Q: The target is a bacterial NodB homology domain-containing protein.

Target sequence: MATVVVSVDCAAANQGQCYTPELVRVAEEFHVPMTWLITVSASDPMSNIMLYHREYLHRIPSWHEIGLRVHFQSNGNYITEERERAMLIQEGKDLLKQCHVKPTAFRAADYALQASDLRYLEDIGIMVDGTPAPGVVVEGKVDWSNAPVQPYHPAYDDLKAQGNARLLLVPLATHEGQAAYLDMEWDFLQTIMERYLQQSSVISIAAHDWANGVANWRRCVQFLRGRGCRFVTLSQLASEWGG

Starting nanobody, numbered sequentially along the chain: QVQLQESGGGLVQAGGSLRLSCAASGNVSSIKGVGWYRQAPGKERELVASILRNFIPKYADSVKGRFTISRDNAKNTVYLQMNSLKPEDTAVYYCAAITTLPDSPGYKWEDYVDYWGQGTQVTVSS

A: All structures and outcomes here are computed predictions, and real binding may differ.

Q: Is P105S, in the binder's CDR3, predicted to be deleterious to binding?

A: No, it is predicted to be advantageous, and becomes the running best. The proline rests against the target's A11, Q15 and W210, while serine keeps only W210. Elsewhere, binder K58 gains a salt bridge to target D183, and binder Y107 meets target H71. Removing the rigid proline may let the loop settle differently.

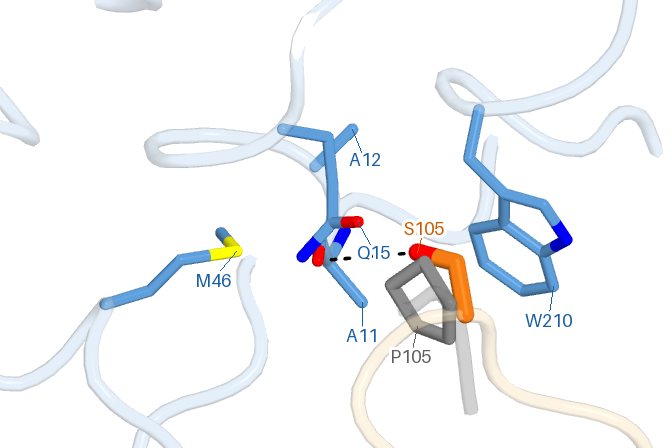
Close-up of P105S, with the old side chain in gray, the new one in orange, and target residues including A11, Q15 and W210 in blue. Dashes in these pictures mark polar contacts in a single prediction; some don't hold up in repeat predictions, and the text doesn't count them.

Q: True or false: I56M with D111N makes the nanobody a weaker binder in the model.

A: False, it becomes a stronger predicted binder, and both swaps are kept. In CDR2, methionine preserves the backbone hydrogen bond and contact with target D183, and lies against E185 instead of M184. In CDR3, N111 only grazes target G76, where aspartate had no steady partner. Binder S105 and Y107 lose their contacts with target W210 and H71, so the contacts do not clearly explain the gain.

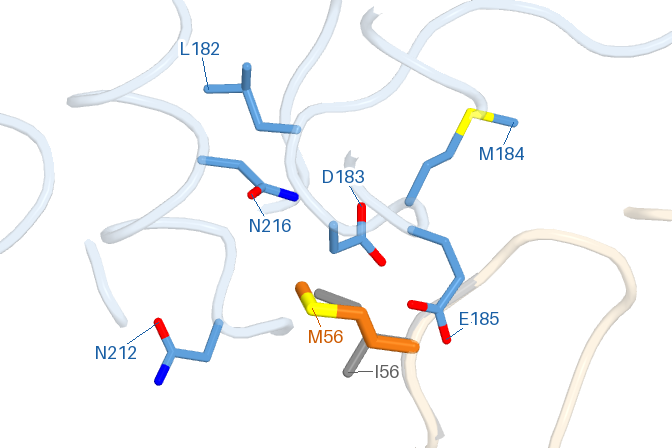
Close-up of I56M beside target D183, M184 and E185.

Q: In predicted binding, is N54P with S104G an improvement or a regression over the running best?

A: A regression, so the pair is dropped. Binder N54 hydrogen-bonds to target Q178. Proline still touches Q178 and F188, adds M184 and keeps the backbone bond to E185, but its ring cannot replace the amide's hydrogen bond. That is a plausible cost, since binder position 104 makes only faint contacts as serine or glycine, though the swaps are not separated.

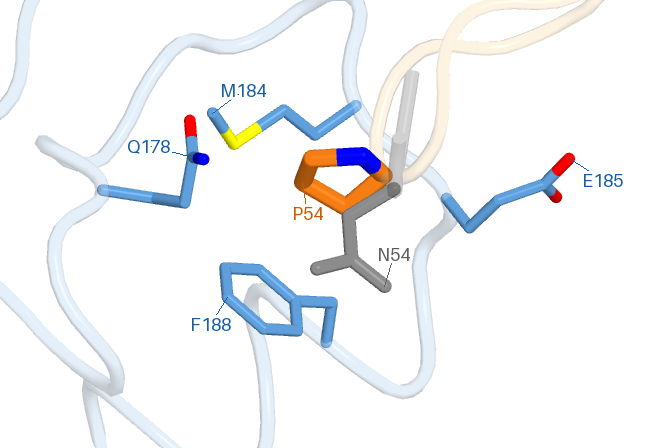
Close-up of N54P among target Q178, M184, E185 and F188.

Q: Is a variant with R53K, S104D and G106W predicted to bind less well than the running best?

A: No, better binding is predicted, and all three carry forward. W106 lies against target W210, which glycine hardly reached, and the added aromatic surface may outweigh the apparent costs. K53 keeps the backbone bond to target Q178 but gives up arginine's side-chain bonds to Q178 and the E176 backbone, while D104 brings a negative charge near target D110. No swap can take the credit alone.

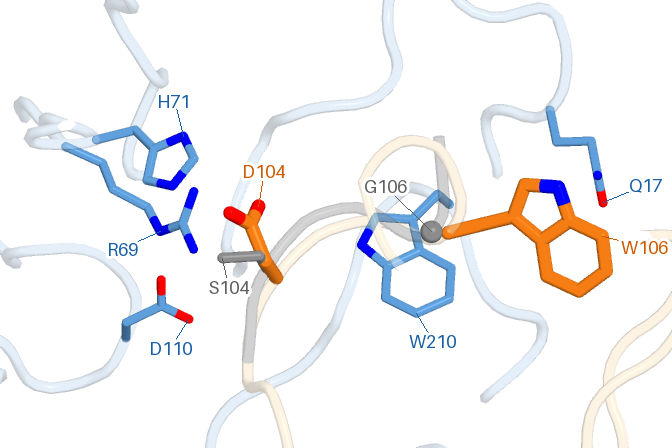
Close-up of S104D and G106W near target H71, D110 and W210.

Q: If the binder carried N54V and F55L, would its predicted binding get stronger?

A: No, it would weaken sharply, and the model cannot place the binder reliably. Beforehand, binder N54 bonds to target Q178, and F55 nestles against target Y181, D183 and M184. Valine has no polar group and leucine no flat ring, so the pair probably undermines CDR2's hold. Both are discarded.

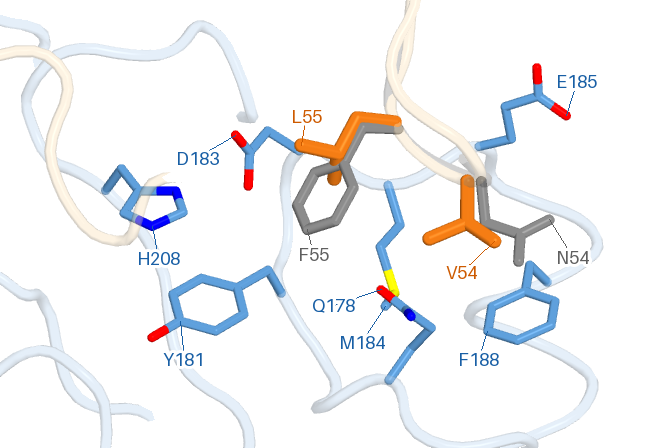
Close-up of N54V and F55L with target Q178, Y181, D183 and M184.

Q: Is K53A with Y107F expected to harm binding?

A: Yes, the pair is predicted to be deleterious and is set aside. Alanine retains the backbone bond to target Q178. Phenylalanine still touches target Q15 but lacks the hydroxyl that bonded to its backbone. That is the visible loss, although removing the lysine may matter too.

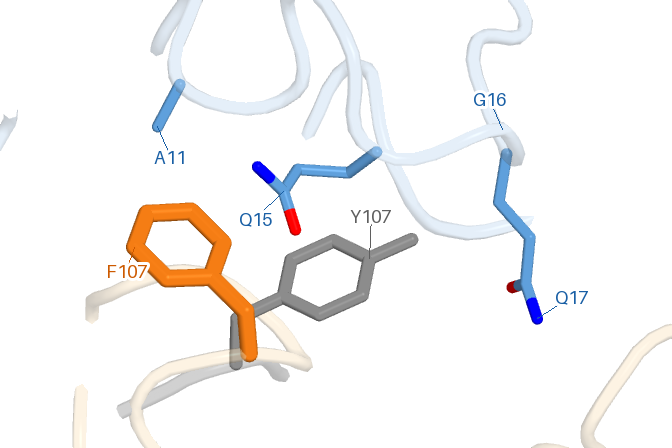
Close-up of Y107F beside target A11, Q15 and Q17.

Q: True or false: N111S weakens predicted binding.

A: False, it barely shifts, and N111 stays. The asparagine only brushes target Q73, and serine has no steady partner, as suits a peripheral position. Elsewhere, binder K108 gains bonds to target D44 and H71, and the backbone of binder D103 switches from target H208 to R69, with no net benefit.

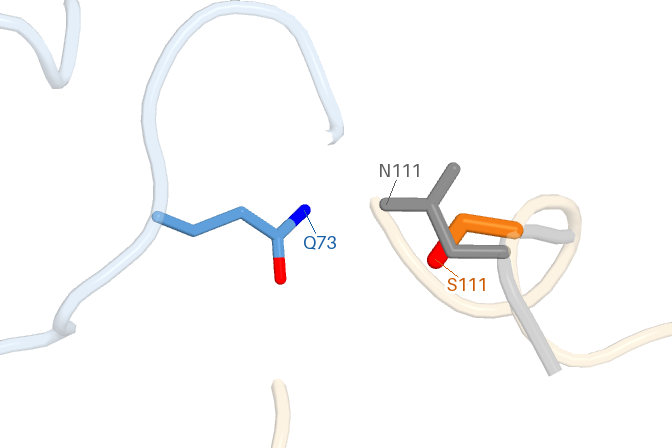
Close-up of N111S near target Q73.

Q: Does the model make M56H, D103Y and D104F together an improvement or a regression?

A: A large regression, with no trustworthy bound arrangement, so none is kept. In the running best, binder D103 forms a salt bridge with target R69 and a hydrogen bond to the D110 backbone. Replacing it and its neighbor with bulky aromatics removes that charge pairing and may crowd the site. Histidine could also disturb the fit of position 56 against target D183 and E185, so the cause is unresolved.

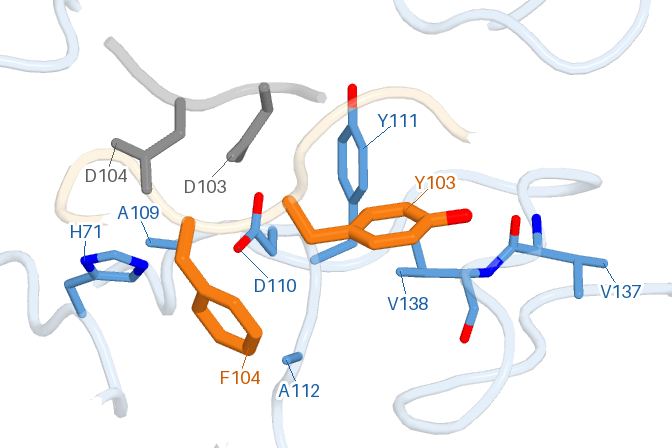
Close-up of D103Y and D104F, laid onto the earlier design's pose, near target H71, D110 and Y111.

Q: Is weaker binding predicted with K53R, D104G and K108Y?

A: No, comparable binding is expected, and the running best stands. Arginine makes the same backbone bond to target Q178 as lysine. Glycine removes the charge near target D110 and just skims W210. Y108 hydrogen-bonds to target D44 and touches H71, where lysine was only loosely engaged. These changes may each be small, or may cancel.

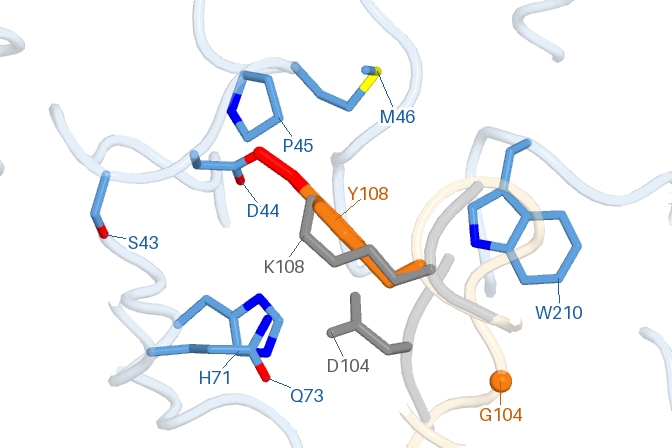
Close-up of D104G and K108Y with target D44, H71 and W210.

Q: With L101Y and K108R in CDR3, would predicted binding get stronger?

A: Yes, it would, and this becomes the running best. Tyrosine keeps leucine's contact with target Q178 and adds a hydrogen bond. Arginine forms a salt bridge with target D44 and leans on M46, where lysine merely brushed S43 and H71. The backbone of binder D104 also bonds to target W210, and that of D103 moves from H208 to R69. Both new side chains suit their polar partners, so either could contribute.

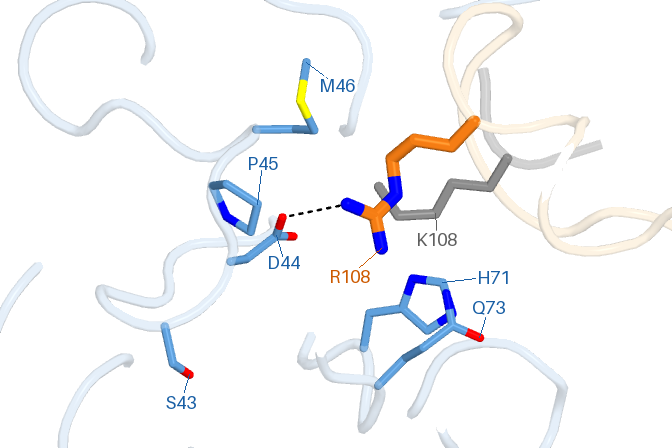
Close-up of K108R beside target D44, M46 and H71.

Q: Is D103I deleterious to binding in the predictions?

A: Yes, and the aspartate stays. Isoleucine loses the salt bridge and backbone bond to target R69 and the bond to the D110 backbone, and only grazes H208 and W210. Binder D61 and D104 also lose hydrogen bonds, which new contacts from K58 and P102 do not offset. This single swap suggests that aspartate's polar bonds outweigh its closeness to the target's acidic D9 and D110.

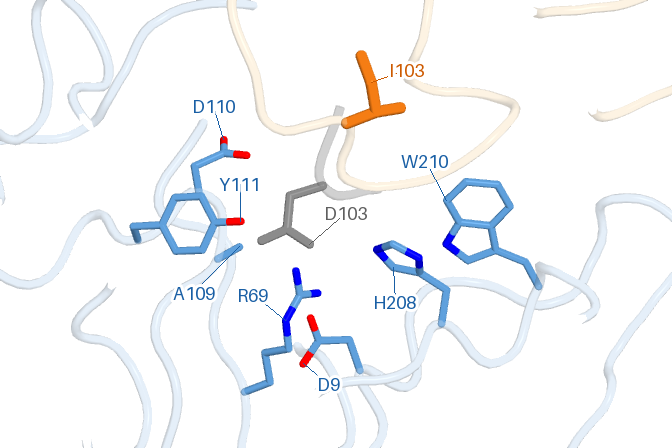
Close-up of D103I among target D9, R69, D110 and H208.

Q: True or false: F55Y, D104N and R108V together make a weaker predicted binder.

A: True, it is predicted to become weaker, and the set is dropped. Tyrosine keeps phenylalanine's contacts with target Y181, D183 and M184. N104 retains the backbone bond to target W210 but loses the hydrogen bond and contact that D104 now has with H71. Short, uncharged valine gives up target D44 and M46, and binder Y101 loses its bond to Q178. The CDR3 losses look the likelier cause, though the added hydroxyl at 55 is not cleared.

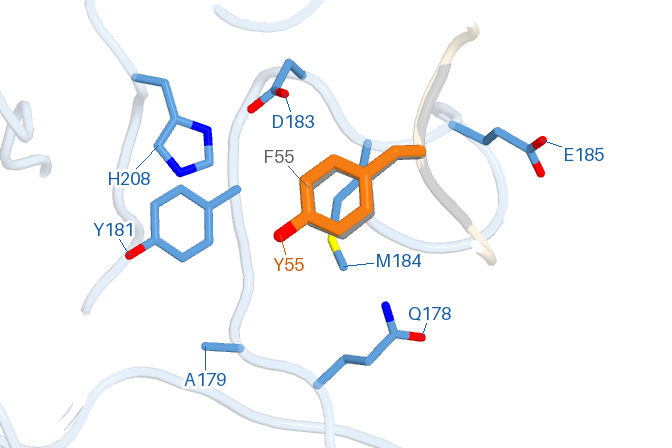
Close-up of F55Y against target Y181, D183 and M184.

Q: Is Y112R a predicted improvement or regression over the running best?

A: A regression, so Y112 remains. The tyrosine lies against target D110 and hydrogen-bonds to it. Arginine makes a salt bridge there, but also sits near the positive target K141, which may offset the attraction. Binder Y101 and R108 lose their bonds to target Q178 and D44 too, suggesting a wider shift in CDR3.

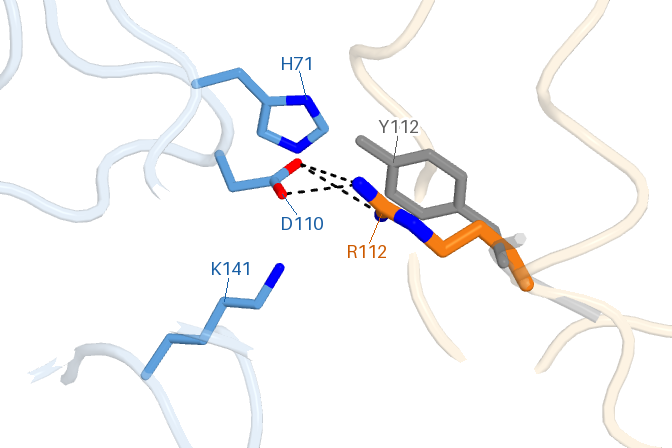
Close-up of Y112R near target D110 and K141.

Q: Is the variant with F55N and M56T expected to bind less well than the running best?

A: Yes, much weaker binding is predicted, and neither swap is kept. Small, polar asparagine leaves target Y181 and scarcely reaches D183 and M184. Threonine loses methionine's backbone bond to D183 and its contact with E185, and binder S105 lets go of target W210. This stretch of CDR2 seems to need larger side chains to stay seated.

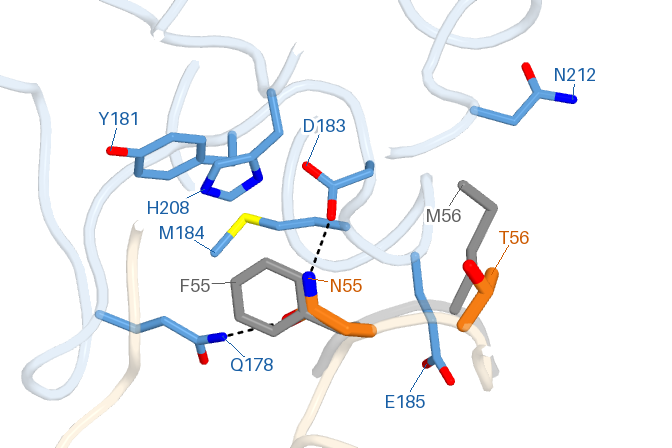
Close-up of F55N and M56T with target Y181, D183, M184 and E185.

Q: If the binder carried F55L and Y107W, would the model have it bind more strongly?

A: No, predicted binding would weaken greatly, and both are rejected. Leucine keeps only target M184, losing Y181 and D183. Tryptophan spreads over target A12, Q15, M46 and W210, where tyrosine by now just brushes Q15. Meanwhile, binder Y59 loses its backbone bond to target Q17, and D104 loses contacts with H71 and W210. The lost ring at 55 is suspect, as in the other F55L step, but tryptophan may also displace its neighbors.

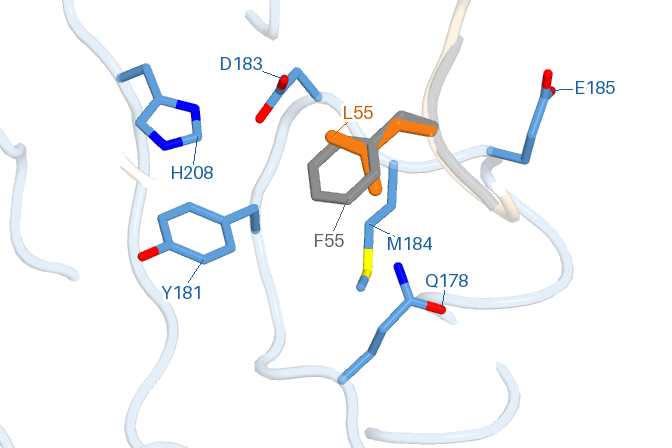
Close-up of F55L beside target Y181, D183 and M184.

Q: Which design comes out best overall?

A: The one carrying R53K, I56M, L101Y, S104D, P105S, G106W, K108R and D111N. It is predicted to bind far better than the start, with a confidently modelled interface.

Final sequence: QVQLQESGGGLVQAGGSLRLSCAASGNVSSIKGVGWYRQAPGKERELVASILKNFMPKYADSVKGRFTISRDNAKNTVYLQMNSLKPEDTAVYYCAAITTYPDDSWYRWENYVDYWGQGTQVTVSS

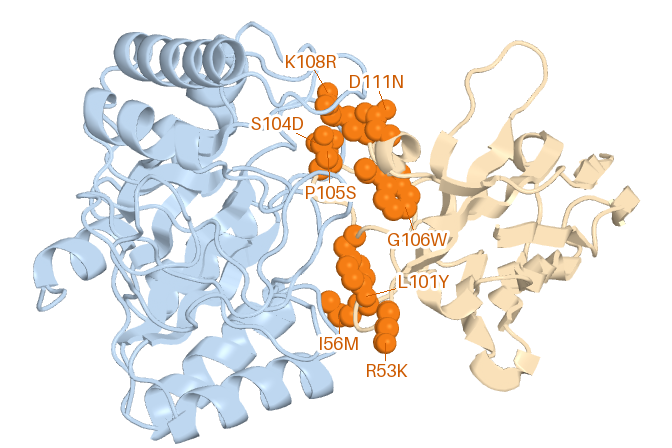
The whole final complex, with the target in pale blue, the binder in pale orange and side chains that differ from the start as orange spheres.

Q: What does this target want from a binder?

A: In CDR2, the predictions favor an amide at 54 for target Q178, phenylalanine at 55 against Y181, D183 and M184, and methionine at 56, with backbone bonds from 54 and 56 to E185 and D183. Binder K58 adds a salt bridge to target D183, while Y59 and framework D61 hold target Q17.

In CDR3, they favor aspartate at 103 for target R69 and tyrosine at 112 for D110, both supported by single swaps, along with serine over proline at 105 beside W210. Tyrosine at 101 for target Q178, aspartate at 104 for H71, tryptophan at 106 and arginine at 108 for D44 are favored only in combinations. Position 111 takes asparagine or serine equally well.

The predictions argue against a hydrophobic residue at 103, a positive charge at 112, and losing the amide at 54. Every variant without an aromatic ring at 55 fares far worse, though each carries another swap. Extra contacts elsewhere do not appear to make up for losing these anchors.